The nanobody in this study covered a surface made mostly of loops on GrlR, a negative regulator of type III secretion from Propionispora. Three stretches of the target chain met there, mixing exposed leucines and phenylalanines with polar side chains and open backbone. All structures and binding outcomes described here were computed rather than measured.

Target sequence: MSKSIWSFQFRTKNLSFGAGTAVLDGDQLIGGDASFYHVGKLSFENDAITGSVCVNKHGTGPSFFGAIHSYTLSLTGHRKEDQMTLSGYMVENPLLKITMELTKILDLE

Starting nanobody: EVQLVESGGGVVQPGGSLRLSCVASRIIGSIDLMAWYRQTPGNQRDWLATINSKGDTAYADSVKGRFTVSRDNAKNTVYLQMNSLRPEDTALYYCRDLDYLYWGQGTLVTVSS

Predicted structure:
Amino acid sequence: MSKSIWSFQFRTKNLSFGAGTAVLDGDQLIGGDASFYHVGKLSFENDAITGSVCVNKHGTGPSFFGAIHSYTLSLTGHRKEDQMTLSGYMVENPLLKITMELTKILDLE
Amino acid sequence: EVQLVESGGGVVQPGGSLRLSCVASRIIGSIDLMAWYRQTPGNQRDWLATINSKGDTAYADSVKGRFTVSRDNAKNTVYLQMNSLRPEDTALYYCRDLDYLYWGQGTLVTVSS
């Protein structure tokens, strides 16, 4: 089972929000920043990715999307070399489109 | 900077209807996503409905079938039509810009017999 550390950034159309680090351990993505942590599962079919990421507040800062302290992202995308680009939507508010970009920092043993 | 001003709140009996308005001013560029939320005392703001500039909509299950969001892009205005109101709909109602995350100041709706 390979493990790797990635940097990530969340974006909407007009705003970058949430940036930090995550560990990819097999199909499990776990990471966070000063205000939120996330736990997700990514399925890989060659370079295609599908995933579900639950995001939860842990910090004292404001919630990005109102009173939502926990939300789920339904994401699809692809990987190329040390990059993963995932896009999709918040399940609780499906018109809100979100992109998650990840860049590998290092492989773990 | 975007300013959002809600209006149309008031007191209504159960089963009644109200239409809320949210006017956006001081717009830099176009706003695509607008949403309605509500808040009861001691609770967090709950999402109710979202509408994009093309008129696509999404609703929370608690209001689906009773509330309708619509917009008039020429007037920079979003509406929330609330039908079949219940006492549990009593709340402070907010509009929000989801492109830049600005809030309005809210308009109070009271549903009481």

Residues were numbered sequentially along each chain, without an antibody numbering scheme. Every mutation was made in the nanobody, and each mutant was compared with the parent sequence, the best design up to that point.

Mutant 1 changed aspartate 32 to isoleucine, isoleucine 51 to glycine and aspartate 56 to isoleucine. Asp32, in CDR1, had grazed target Lys13, and the two CDR2 residues had grazed target Leu95. The mutant was predicted to bind far worse, with no reliable docking position. Glycine may have loosened CDR2, although the three effects could not be separated.

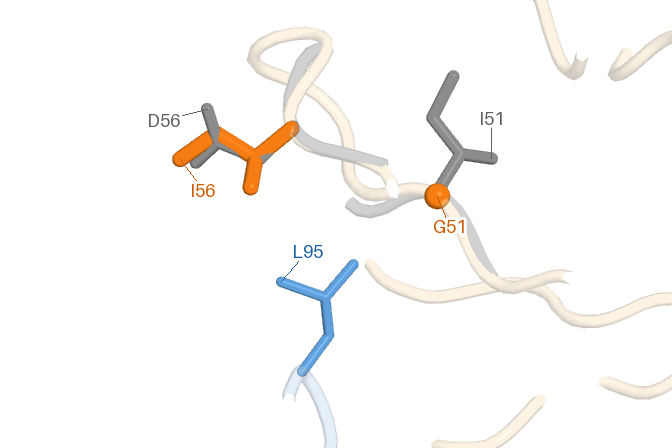
Aspartate 56 to isoleucine and isoleucine 51 to glycine near target Leu95, overlaid on the earlier pose, with old side chains gray, new ones orange and target residues blue. Each close-up shows one of several predicted models, with close polar atoms joined by dashes; the description keeps to bonds found in a majority of the models.

Mutant 2 paired asparagine 52 to aspartate with alanine 58 to tyrosine in CDR2. Asn52 had brushed target Leu95, and Ala58 had rested against it. Predicted binding was about the same, and the parent sequence stayed. Tyr58 spread over target Asn93, Pro94 and Leu95, but the binder's Asp99 lost its hydrogen bond to target Asn14, perhaps offsetting the added packing.

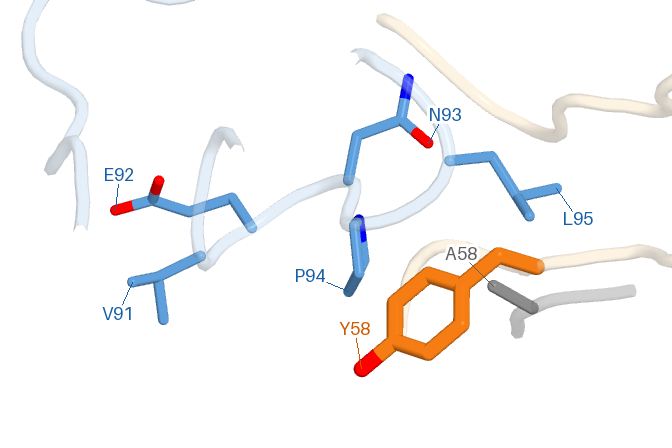
Alanine 58 to tyrosine beside target Asn93, Pro94 and Leu95.

Mutant 3 changed leucine 33 to isoleucine, at a CDR1 position that had packed against target Leu95 and Leu96. The result was a large predicted loss, and the complex could not be modelled with confidence. Isoleucine matches leucine in size but branches closer to the backbone, so shape probably mattered in this parent sequence.

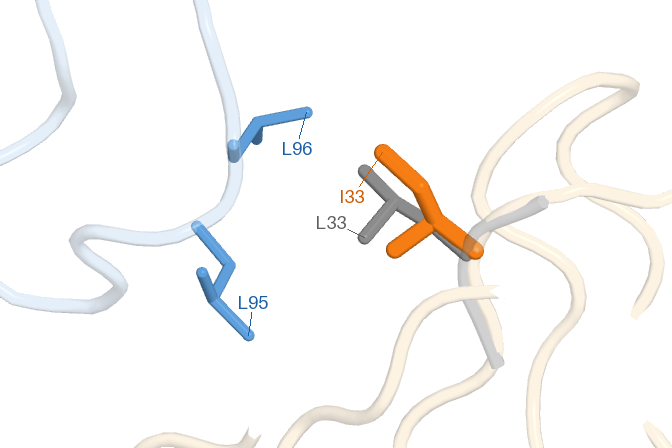
Leucine 33 to isoleucine beside target Leu95 and Leu96.

Mutant 4 combined glycine 29 to serine, aspartate 56 to asparagine and tyrosine 100 to aspartate. Gly29 had made no lasting contact, Asp56 had grazed target Leu95, and Tyr100 of CDR3 had leaned on target Asn14. The combination was expected to hurt. Asp100 formed a hydrogen bond to Asn14, while the binder's Asp99 exchanged its own bond there for a salt bridge with target Lys13. These contacts did not explain the loss.

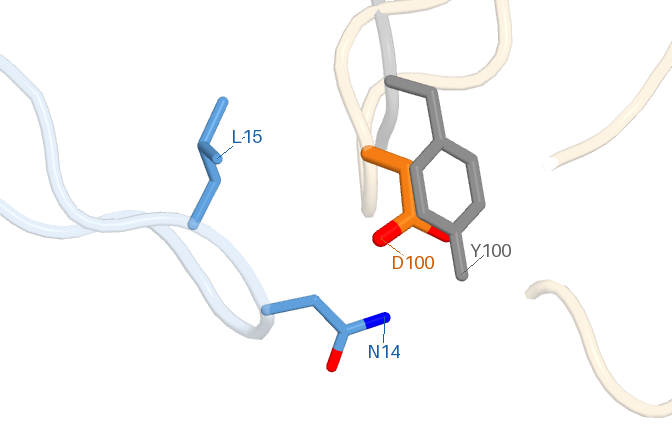
Tyrosine 100 to aspartate beside target Asn14 and Leu15.

Mutant 5 changed leucine 33 to valine, shortening the side chain that lay against target Leu95 and Leu96. It was predicted to bind far worse and found no dependable pose. This parent sequence apparently relied on the longer reach of leucine.

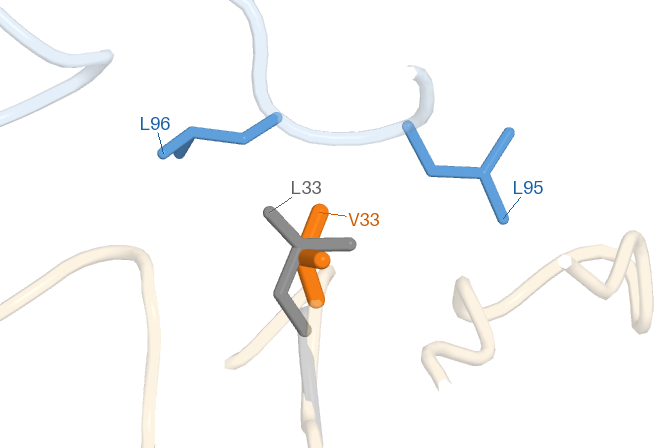
Leucine 33 to valine beside target Leu95 and Leu96.

Mutant 6 changed threonine 50 to histidine. Thr50, in CDR2, had both hydrogen-bonded to target Asn93 and packed against target Leu95. A large predicted loss followed, with no credible complex. Threonine offers a hydroxyl and a methyl in little space, and the bulkier ring probably could not fill both roles.

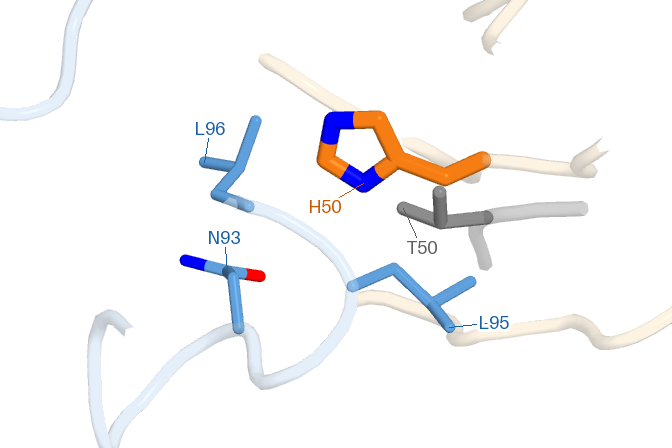
Threonine 50 to histidine among target Asn93, Leu95 and Leu96.

Mutant 7 changed isoleucine 51 to arginine, at a position only lightly touching target Leu95. It was predicted to bind worse, and its placement was uncertain. This isoleucine usually faces the core of a nanobody, so it may have been supporting CDR2 from behind.

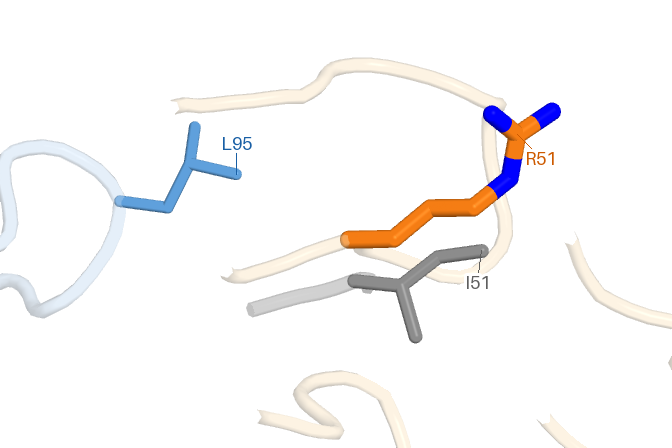
Isoleucine 51 to arginine near target Leu95.

Mutant 8 joined leucine 33 to valine with aspartate 56 to asparagine. Leu33 had covered target Leu95 and Leu96, whereas Asp56 had only skimmed Leu95. The pair was expected to hurt badly and gave no convincing pose. Valine alone had done the same, and the second mutation evidently offered no rescue.

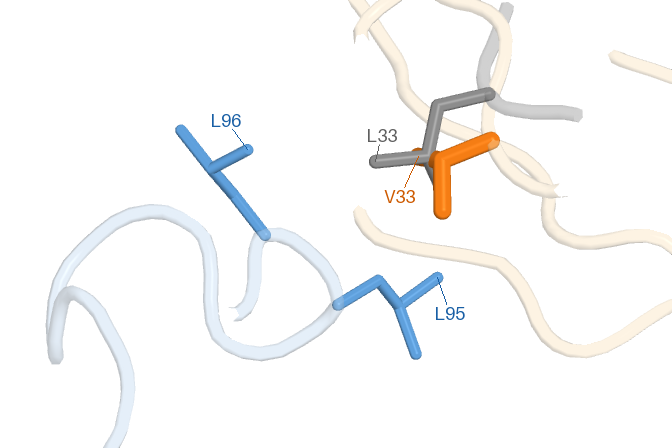
Leucine 33 to valine next to target Leu95 and Leu96.

Mutant 9 carried aspartate 56 to asparagine, alanine 58 to tyrosine and leucine 98 to isoleucine. The first two positions had met target Leu95, and Leu98 of CDR3 had brushed target Asn93 and Leu96. Predicted binding was far worse, and no pose was trustworthy. Every mutant that replaced Asp56 had lost ground, but that position was never tested alone.

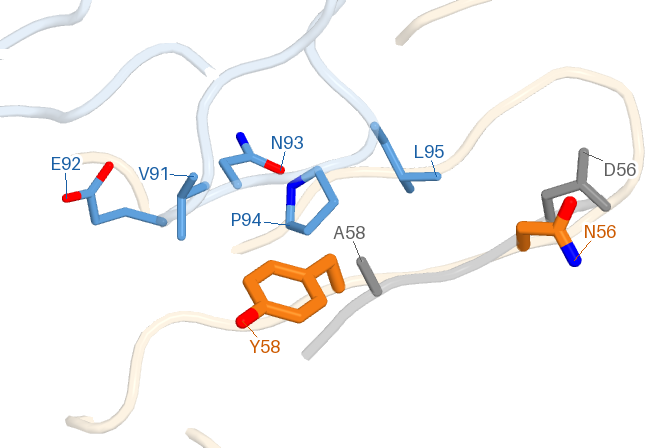
Alanine 58 to tyrosine and aspartate 56 to asparagine near target Asn93, Pro94 and Leu95.

Mutant 10 combined asparagine 52 to aspartate, leucine 98 to isoleucine and leucine 101 to glycine. Asn52 and Leu98 had made only glancing contacts, but Leu101 of CDR3 had packed against target Leu15 and Phe65. The mutant was predicted to bind better and became the parent sequence. Ile98 now packed on target Leu96, while Gly101 scarcely reached Leu15. The binder's Arg96 settled against target Phe64, and its Gln44 bonded to the backbone of target Ser63. Asp99 released target Asn14 and bonded through its own backbone to target Thr12. Removing the leucine may have let CDR3 reseat, although no single mutation could be credited.

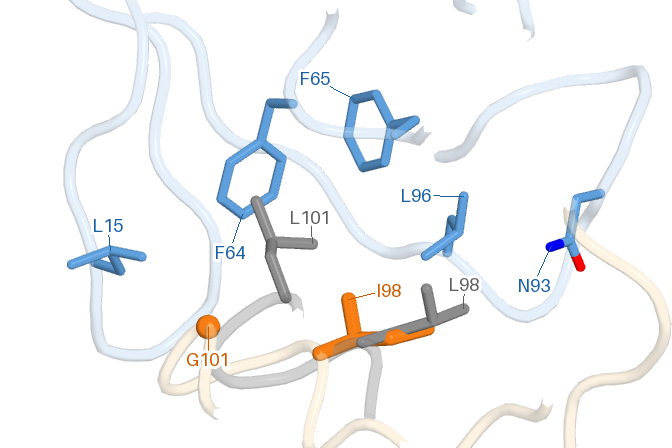
Leucine 101 to glycine and leucine 98 to isoleucine among target Leu15, Phe64, Phe65, Asn93 and Leu96.

Mutant 11 changed aspartate 32 to glutamate, aspartate 99 to tyrosine and tyrosine 100 to glutamate. Asp32 had grazed target Lys13, Asp99 had engaged target Thr12 and Lys13, and Tyr100 had rested on target Asn14. This set produced a predicted loss. Glu32 made a salt bridge with Lys13 and Glu100 bonded to Asn14, but the backbone bond to Thr12 disappeared, as did Gln44's bond and Arg96's packing. Exposed salt bridges often contribute little, and this one apparently could not compensate.

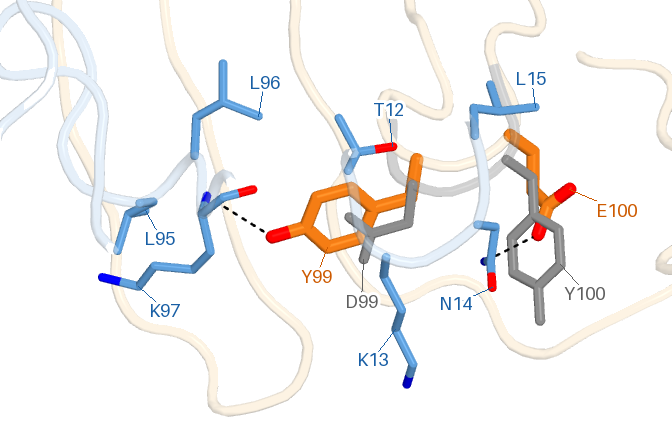
Aspartate 99 to tyrosine and tyrosine 100 to glutamate near target Thr12, Lys13 and Asn14.

Mutant 12 paired leucine 33 to valine with tyrosine 100 to aspartate. The old residues had packed against the target's Leu95 and Leu96 and its Asn14, respectively. The pair was expected to help, and the mutant became the parent sequence. Asp100 both touched and hydrogen-bonded to Asn14, whose amide suits a carboxylate partner, while Val33 only skimmed the leucines. In the framework, Tyr37 gained a bond to the backbone of target Phe65, and Gln44 lost its bond to target Ser63. Both mutations had appeared in earlier losses, so their value probably depended on each other or on the altered CDR3.

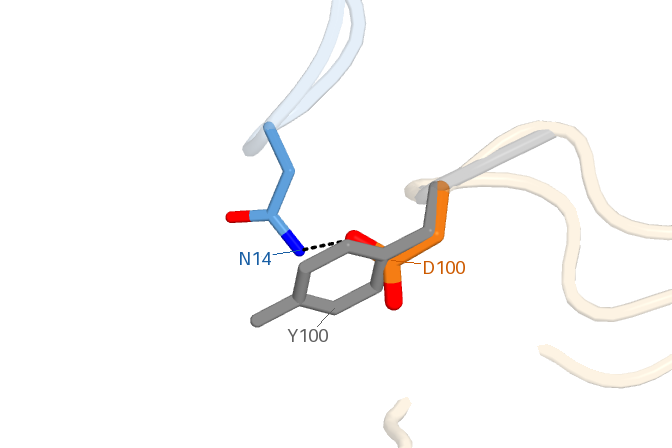
Tyrosine 100 to aspartate beside target Asn14.

Mutant 13 changed arginine 96 to valine. This CDR3 arginine had packed on target Phe64 and hydrogen-bonded to its backbone. The mutant was predicted to bind far worse. Val96 made no lasting contact, and the binder's Tyr37 also lost its bond to target Phe65. Arginine's length and hydrogen-bond donors seemed to secure this whole loop.

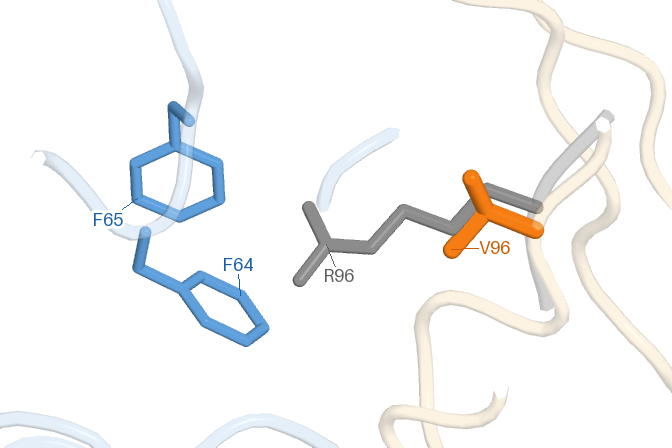
Arginine 96 to valine beside target Phe64 and Phe65.

Mutant 14 restored the original CDR3 by changing isoleucine 98 to leucine, aspartate 100 to tyrosine and glycine 101 to leucine. Ile98 had packed on target Leu96, Asp100 had bonded to target Asn14, and Gly101 had grazed target Leu15 and Phe64. The predicted loss was large, with no reliable pose. As in mutants 5 and 8, Val33 fared poorly alongside the original loop, suggesting that it needed the new one.

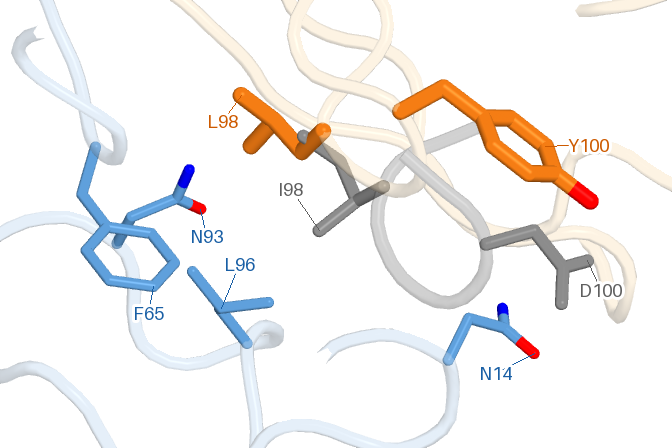
Isoleucine 98 to leucine and aspartate 100 to tyrosine near target Asn14, Phe65, Asn93 and Leu96.

Mutant 15 combined arginine 96 to lysine, aspartate 99 to serine and glycine 101 to serine. Arg96 had held target Phe64, Asp99 had engaged target Thr12 and Lys13, and Gly101 had made only faint contacts. These mutations were expected to hurt severely, and the binder could not be placed with confidence. Lysine keeps the charge but lacks arginine's flat guanidinium group, one possible cause among the three changes.

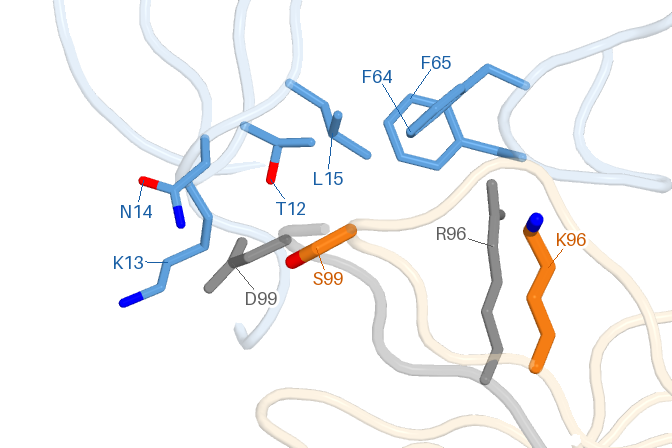
Aspartate 99 to serine and arginine 96 to lysine near target Thr12, Lys13, Asn14 and Phe64.

Mutant 16 changed only alanine 58 to tyrosine. In this parent sequence, Ala58 had barely reached target Asn93 and Leu95. The mutation gave a predicted gain and was carried forward. The ring lay across target Asn93, Pro94 and Leu95, probably covering surface that a methyl group left exposed. It had made the same contacts in mutant 2 without a net benefit, so the surrounding sequence again seemed to matter.

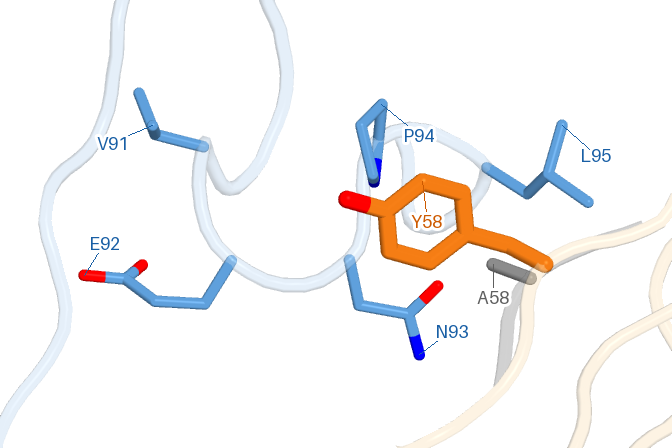
Alanine 58 to tyrosine next to target Asn93, Pro94 and Leu95.

Mutant 17 introduced isoleucine 51 to tryptophan, arginine 96 to tyrosine and glycine 101 to tryptophan. Ile51 had grazed target Leu95, Arg96 had held target Phe64, and Gly101 had brushed target Leu15 and Phe64. It was predicted to bind far worse. Trp101 packed against target Leu15, Phe17 and Phe64 and bonded to the Phe64 backbone, while Tyr96 bonded to target Gly66 instead. However, the binder's Tyr37 no longer packed on target Phe65, and its Arg45 lost a backbone bond to target Ala67. The large rings may have pushed the framework out of position.

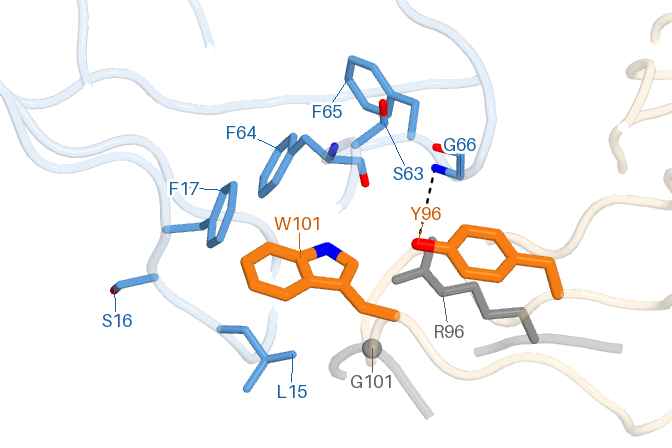
Glycine 101 to tryptophan and arginine 96 to tyrosine among target Leu15, Phe17, Phe64, Phe65 and Gly66.

Mutant 18 paired threonine 57 to leucine with aspartate 99 to serine. Thr57 had skimmed target Leu95, while Asp99 had bonded through its backbone to target Thr12 and packed on target Lys13. A large predicted loss resulted. Leu57 still only grazed Leu95, and Ser99 kept both contacts and added a backbone bond to target Asn14. The contacts thus gave no explanation, although losing a negative charge near Lys13 may have contributed.

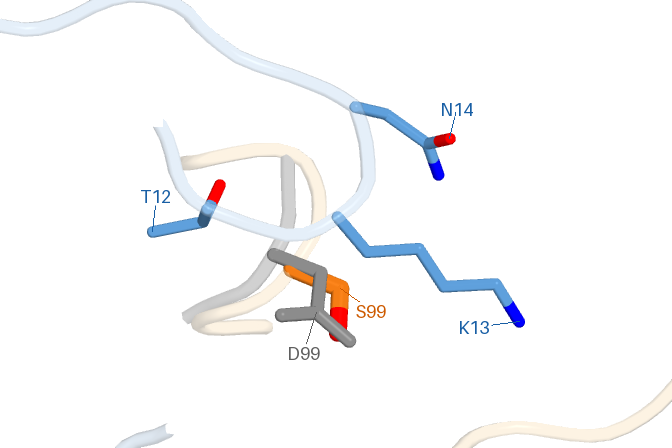
Aspartate 99 to serine beside target Thr12, Lys13 and Asn14.

The best design overall was mutant 16, which carried Val33, Asp52, Tyr58, Ile98, Asp100 and Gly101. It was predicted to bind far better than the starting nanobody, and its interface was modelled with confidence.

Final nanobody: EVQLVESGGGVVQPGGSLRLSCVASRIIGSIDVMAWYRQTPGNQRDWLATIDSKGDTYYADSVKGRFTVSRDNAKNTVYLQMNSLRPEDTALYYCRDIDDGYWGQGTLVTVSS

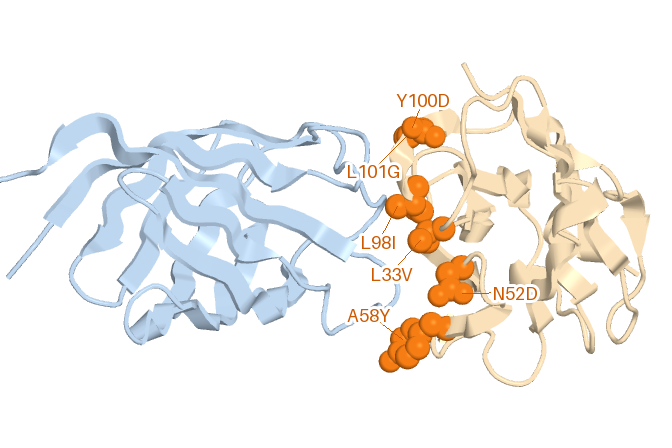
The whole final complex, with the target pale blue, the binder pale orange and side chains that differ from the start as orange spheres.

The predictions favored a binder that engaged all three target loops. The backbone of target Phe64, Phe65 and Ala67 called for hydrogen-bond partners, supplied by the long Arg96 side chain, the framework's Tyr37 and the backbone of Arg45. The stretch from target Asn93 to Leu96 suited a small hydroxyl-bearing Thr50, an aromatic Tyr58 and an aliphatic Ile98, with the framework's Trp47 alongside. Target Thr12, Lys13 and Asn14 were best met by aspartates at binder positions 99 and 100, next to glycine at 101.

The predictions disfavored replacing Arg96 or Ile51, putting histidine at position 50, and placing a branched valine or isoleucine at 33 alongside the original CDR3. Replacing Asp56 or Asp99, or returning bulk to position 101, also accompanied losses, though only in combination with other mutations. Added contacts were no guarantee of a predicted gain, especially when they came at the expense of the hold on the target's Phe64 loop.